Scientist: Which surface does this nanobody cover on its target, an N-acetyltransferase from Pantoea?

The target sequence is MEIKIGHIEDRQTEEYIIQQLWQHNSRFADVNMKPLNVILYDDEQHIQGGLLAHTWFGTLDIHYLWIDEAHRKHGTGRELMQKAEEEARRRGCHMAVVDTLSFQARGFYEKLGYRVYGEQDGYAQRFARYYLAKRL

The starting binder is EVQLVESGGRLVRTGGSLRLSCAASGSTSSILFMGWFRQAPGKEREVVALINVPFDIPWHADFVKGRFTISRDNAKNTVYLQMNSLKPEDTAVYYCAAYSGATRSAYWGQGTQVTVSS

Predicted structure:
Amino acid sequence: MEIKIGHIEDRQTEEYIIQQLWQHNSRFADVNMKPLNVILYDDEQHIQGGLLAHTWFGTLDIHYLWIDEAHRKHGTGRELMQKAEEEARRRGCHMAVVDTLSFQARGFYEKLGYRVYGEQDGYAQRFARYYLAKRL
Amino acid sequence: EVQLVESGGRLVRTGGSLRLSCAASGSTSSILFMGWFRQAPGKEREVVALINVPFDIPWHADFVKGRFTISRDNAKNTVYLQMNSLKPEDTAVYYCAAYSGATRSAYWGQGTQVTVSS
Repeated sequence: MEIKIGHIEDRQTEEYIIQQLWQHNSRFADVNMKPLNVILYDDEQHIQGGLLAHTWFGTLDIHYLWIDEAHRKHGTGRELMQKAEEEARRRGCHMAVVDTLSFQARGFYEKLGYRVYGEQDGYAQRFARYYLAKRL
Repeated sequence: EVQLVESGGRLVRTGGSLRLSCAASGSTSSILFMGWFRQAPGKEREVVALINVPFDIPWHADFVKGRFTISRDNAKNTVYLQMNSLKPEDTAVYYCAAYSGATRSAYWGQGTQVTVSS
């Protein structure tokens, strides 16, 4: 057995590990867990942003939100979030959740009606992870 | 770490009622769901009811709707399952569960036996 330290993002390895964690939690995870992804394409079908989530137990669980720098000043993040919330409501969800380490991203979610329901202090009191929820 | 302590399981007659309770302790600030699963002999563990912690919105499996009600006392970090109109088919070990958004992991109690007699 060998332990390696990675210094470069490896999406395939990350996806494998995430998959194993979901399998480990299979008895808790609802068989109704469904992906909910909102993808922004330009006119040439290139991805310019995306929101990756799942719905389960009446909850929109947002995992990632990414927007290319060229689109960040046009309300694109708000639009992706609003589209995800609309679809989640159509599926019968009552709540949306997201977490972040970024104080600036916390402000973005709070402007959209999310509020902090939990906080985990980071090392040396310099970082905190914020757990935010919004009633849908 | 989250620790869960259940109580309330016992023998009841068909048509009777029972209330289960589960107290959570430890790192509870990031708990997203709390609730109840059950496992009958020879069957897989199945979700009975969950409550989302941020807004106390209940979710009930279809097979218990109208009969079971989940609720939570935030001040005590305690979740309850009120079980009415009990049937022999409800006989199982009932497990309290909590799901943490921080660890993306489930935590389980030791289980409490519910037996519904004819």

Colleague: It covers strands and neighbouring loops rich in aromatic and other nonpolar side chains. Every structure and outcome here is a prediction, not a measurement. Numbering runs sequentially along each chain, without an antibody scheme.

Scientist: Call the best design so far the reference. After the first round, F33V+I57N, does the binder bind more or less avidly?

Colleague: Less avidly, by prediction. Binder F33 in CDR1 lies against target F28, W56, F57 and T59, while I57 in CDR2 meets target H94. The variant cannot be placed reliably. Valine may underfill that aromatic patch, but either swap could be responsible.

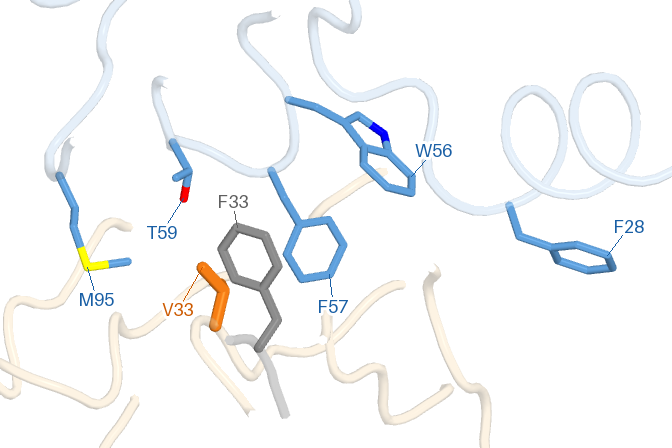
F33V near target F28, W56, F57 and T59, with the old side chain gray, the new orange and target residues blue. In every panel, a dashed line is a polar contact in that particular model; some don't hold up in repeat predictions, and the text doesn't count them.

Scientist: Does the F55E+W59E variant hold on more tightly?

Colleague: Seemingly not; its predicted grip loosens. In the reference's CDR2, F55 rests on target M95, A133, K134 and R135, and W59 on target F57. No dependable pose emerges, but glutamates presumably replace those rings poorly, despite the positive charges nearby.

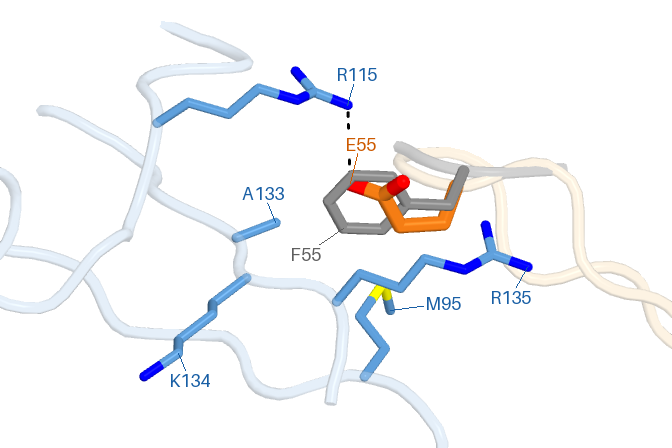
F55E beside target M95, R115, A133, K134 and R135.

Scientist: How does G101A+A106V affect the thermodynamic favourability of binding?

Colleague: It goes up in the prediction, making this the reference. In CDR3, G101 only grazes target Y131, whereas alanine's methyl group settles against it. Binder position 106 trades target F28 for W22. Other contacts rearrange, including a new hydrogen bond from binder S29 to the target E119 backbone. Extra nonpolar contact may help, though neither swap can take sole credit.

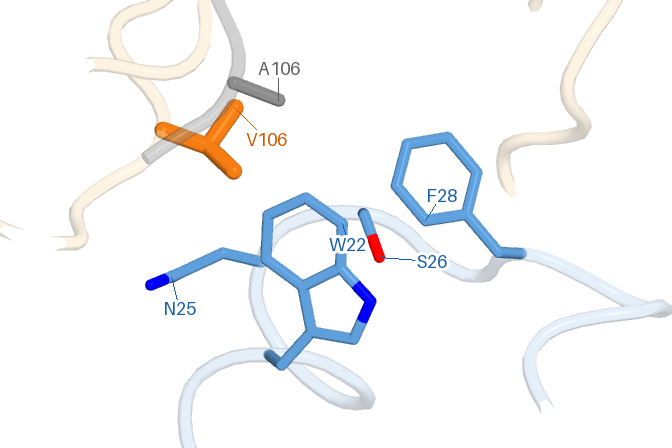
A106V beside target W22, N25, S26 and F28.

Scientist: If S30I+N52M goes in, is the complex more or less stable?

Colleague: More stable, as modelled, and both swaps carry forward. Binder I30 keeps serine's contact with target Y131 and adds G118; binder M52 keeps asparagine's contact with target M95 and adds G58. Greasier side chains plausibly fit these spots better. The pose also shifts, losing that S29 hydrogen bond and forming a salt bridge between binder R104 and target D99.

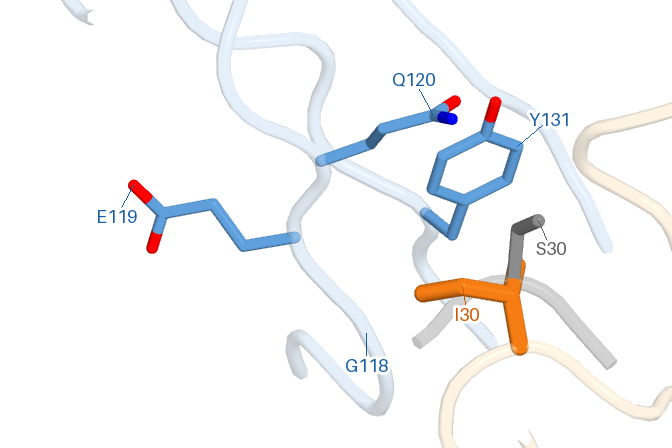
S30I beside target G118, E119, Q120 and Y131.

Scientist: Is it a better or worse binder than the reference after F55G+A101S?

Colleague: It is predicted to bind far worse. Glycine removes the ring that spans target M95, R115, A133, K134 and R135, while serine adds a hydroxyl where alanine meets target Y131. Lost hydrophobic packing is only an inference, since the variant's placement is uncertain.

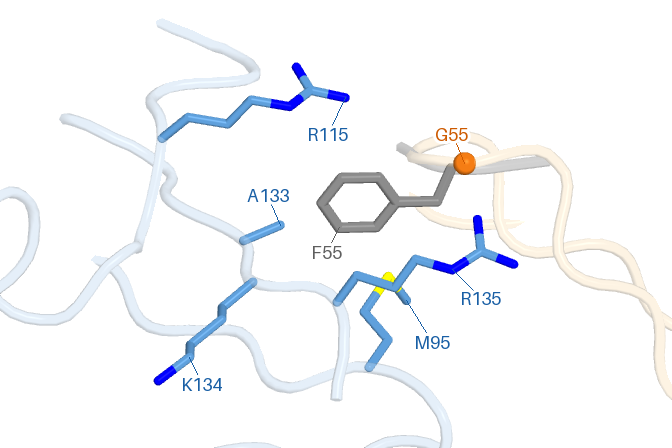
F55G, laid onto the reference pose, beside target M95, R115, A133, K134 and R135.

Scientist: After S29P+Y99H, does it bind more or less avidly?

Colleague: Apparently neither; predicted binding looks unchanged, so the reference stays. Binder position 29 merely skims the target either way. Binder Y99 touches target F28 and W56, while histidine keeps only W56, and binder I30 picks up target Y117. These small changes may offset each other.

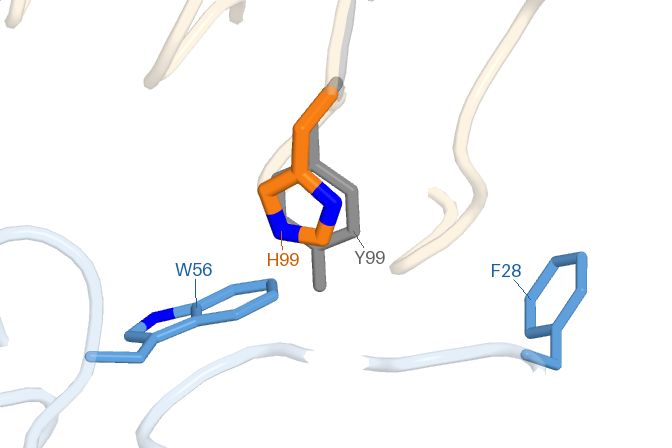
Y99H beside target F28 and W56.

Scientist: Does the A97L+A101Y variant hold on more tightly?

Colleague: No, its computed grip loosens greatly. Binder Y101 keeps target Y131, reaches D61, V97 and D99, and hydrogen-bonds to D61. But binder L97 loses alanine's contact with target F28, binder L32 and V47 lose target V97 and F57 respectively, and the salt bridge goes. The added bulk may disturb the wider fit despite the new contacts.

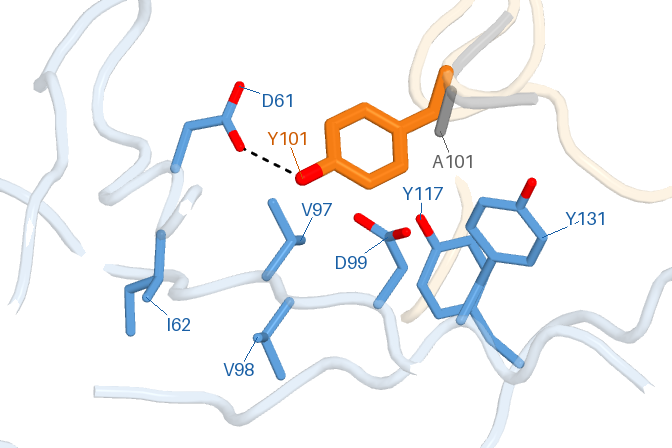
A101Y beside target D61, V97, D99 and Y131.

Scientist: What does L32F+P54V do to the favourability of binding?

Colleague: It drops sharply in the prediction. Binder L32 sits against target V97, while P54 nestles among target M95, Y117 and A133, its backbone hydrogen-bonded to target R115. The variant has no trustworthy pose. Phenylalanine might crowd its site, or CDR2 might need proline's rigidity.

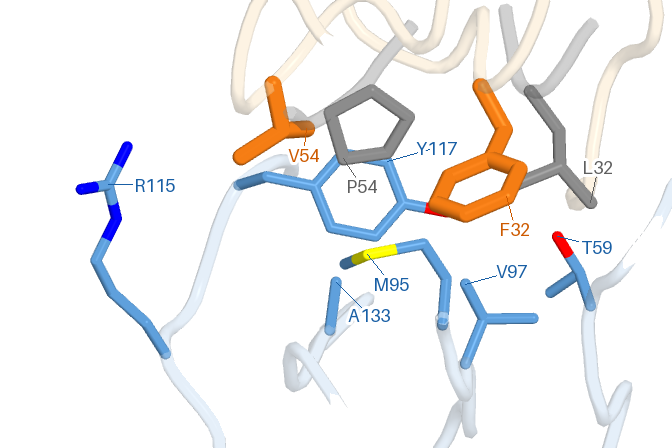
L32F+P54V beside target M95, V97, R115, Y117 and A133.

Scientist: With I30M+M52Y, is the complex more or less stable?

Colleague: Much less stable, as modelled. Binder M30 retains target G118 and Y131. Binder Y52 keeps target G58 and M95, adds F57 and H94, and hydrogen-bonds to the F57 backbone. Yet binder V47 and W59 lose target F57, and binder I57 loses target H94. Tyrosine may gain its contacts at its neighbours' expense, although the swaps are not separated.

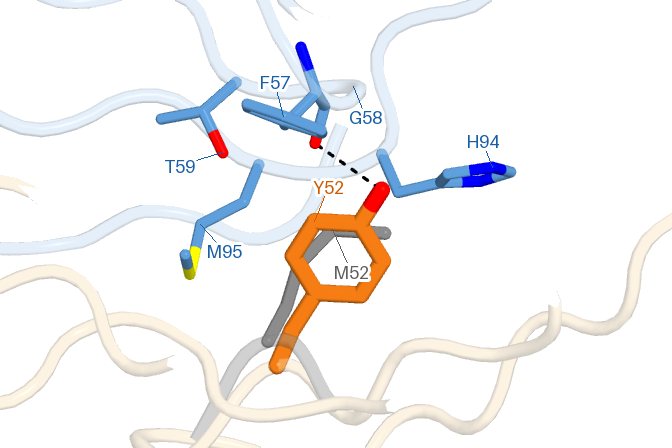
M52Y beside target F57, G58, H94 and M95.

Scientist: Does F55I+S105M make a better or worse binder than the reference?

Colleague: A worse one, by prediction. Binder I55 keeps target M95 and R135 and adds H94, but gives up R115, A133 and K134. Binder position 105 makes no lasting contact either way. The pose shifts, and binder V47, I57 and W59 again lose contacts. A branched side chain may be a poor substitute for the broad ring.

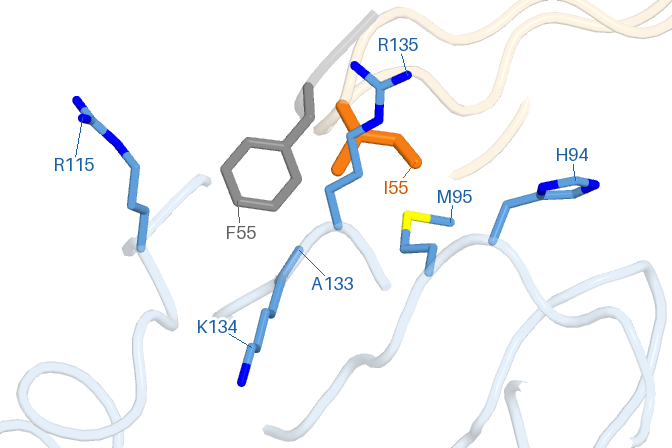
F55I beside target H94, M95, A133 and R135.

Scientist: After T28I+D56G, does it bind more or less avidly?

Colleague: More avidly, the prediction suggests, and this becomes the reference. Neither binder position touches the target consistently, before or after, and the salt bridge from binder R104 to target D99 disappears. The contacts do not explain this gain.

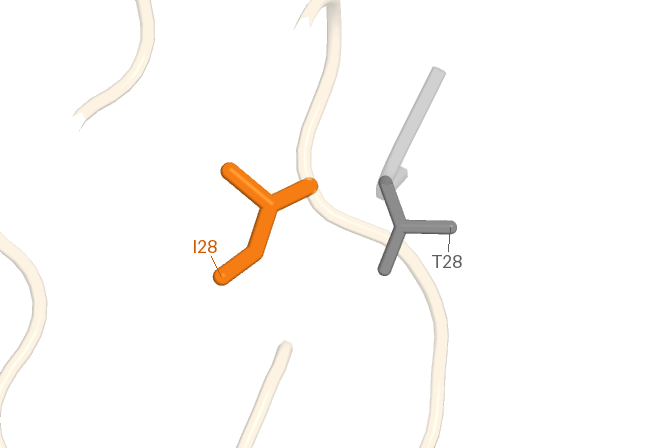
T28I, with no target residue close enough to draw.

Scientist: Does the S29D+L32N variant hold on more tightly?

Colleague: Seemingly not; its predicted grip is far looser. Binder S29 only brushes target Q120, while L32 covers target V97. With no reliable pose, I can only suggest that polar asparagine suits that valine poorly; the added negative charge could also matter.

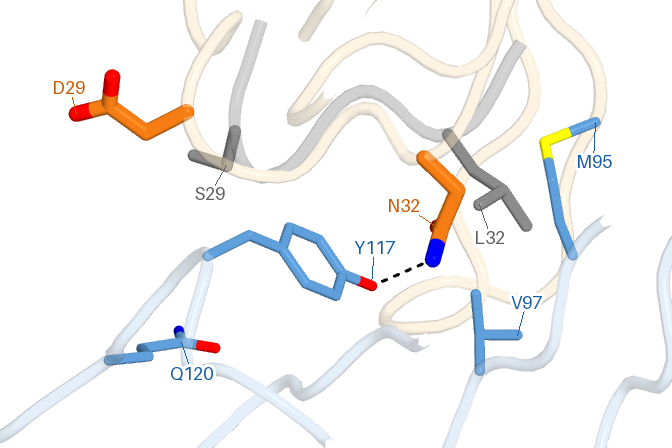
S29D+L32N beside target M95, V97, Y117 and Q120.

Scientist: How is the favourability of binding affected by I30L+I57G?

Colleague: It is computed to fall steeply. In the reference, I30 touches target Y117, G118 and Y131, and I57 touches target H94 and R135. Leucine branches differently and glycine has no side chain, so either could spoil the packing, but where this variant sits is unclear.

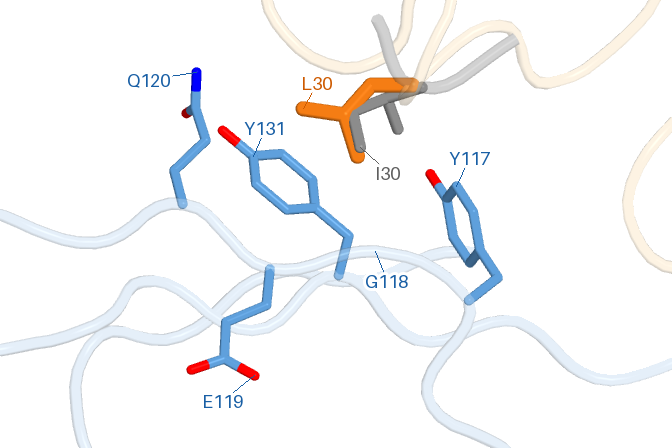
I30L beside target Y117, G118 and Y131.

Scientist: If S29M+R104E goes in, is the complex more or less stable?

Colleague: About equally stable in the prediction, so the reference stands. Binder S29 and R104 only graze target Q120 and D99 respectively, and neither replacement finds a steady partner. Tolerating a charge reversal suggests that the arginine contributes little in this design.

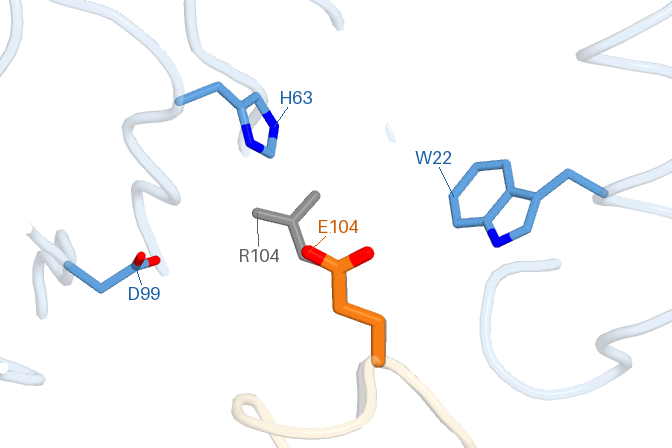
R104E beside target W22, H63 and D99.

Scientist: Is it a better or worse binder after I30G+R104K?

Colleague: It is expected to bind far worse. Binder G30 just skims target Y117, giving up isoleucine's packing there and on G118 and Y131. Binder K104 meets target W22 instead of grazing D99. Binder A102 gains target Y131, while M52 loses target G58. Since position 104 tolerates glutamate, the missing isoleucine is the likelier cause, though this round does not isolate it.

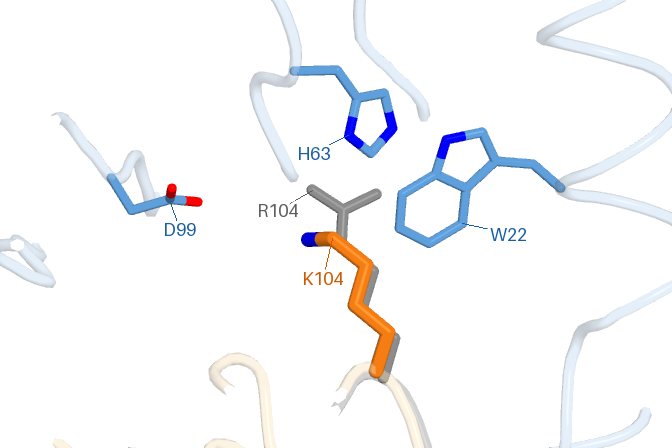
R104K beside target W22, H63 and D99.

Scientist: Which design comes out best overall?

Colleague: The one carrying T28I+S30I+N52M+D56G+G101A+A106V. It is predicted to bind far better than the start, with a confidently modelled interface.

Its sequence is EVQLVESGGRLVRTGGSLRLSCAASGSISIILFMGWFRQAPGKEREVVALIMVPFGIPWHADFVKGRFTISRDNAKNTVYLQMNSLKPEDTAVYYCAAYSAATRSVYWGQGTQVTVSS

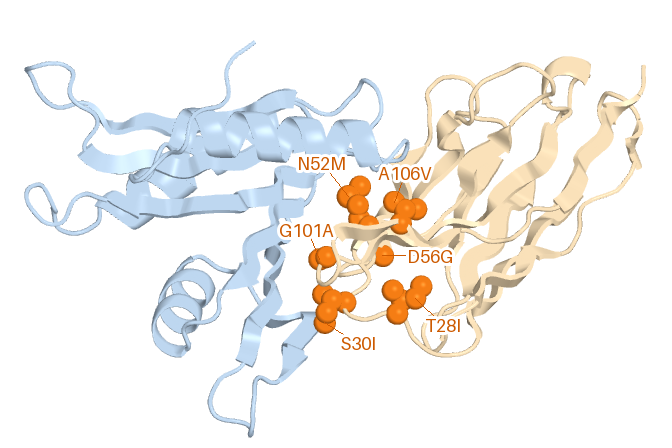
The whole final complex, target pale blue and binder pale orange, with side chains that differ from the start as orange spheres.

Scientist: So what does this target want from a binder?

Colleague: The predictions favour closely fitted nonpolar side chains. The target's aromatic patch of F28, W56 and F57 is covered by binder F33, L50, W59, Y99 and V106, helped by framework F37 and V47. Around target H94, M95 and A133 to R135, they favour flexible methionine at binder position 52, proline at 54, a flat ring at 55 and isoleucine at 57. Across target V97, Y117 and Y131, they favour binder I30, L32 and a small alanine at 101. Binder I28 and G56 come along without a contact-based explanation, while positions 29, 99 and 104 tolerate some change.

They disfavour glycine at binder positions 30, 55 and 57, shrinking F33, and polar or charged replacements for L32, F55, I57 or W59. Bulky swaps at 32, 52, 97 and 101 also appear in losing designs, even where a tyrosine adds a hydrogen bond. Because the swaps come in pairs, these individual preferences remain inferences, but the favoured designs add modest nonpolar contact while preserving most of the surrounding fit.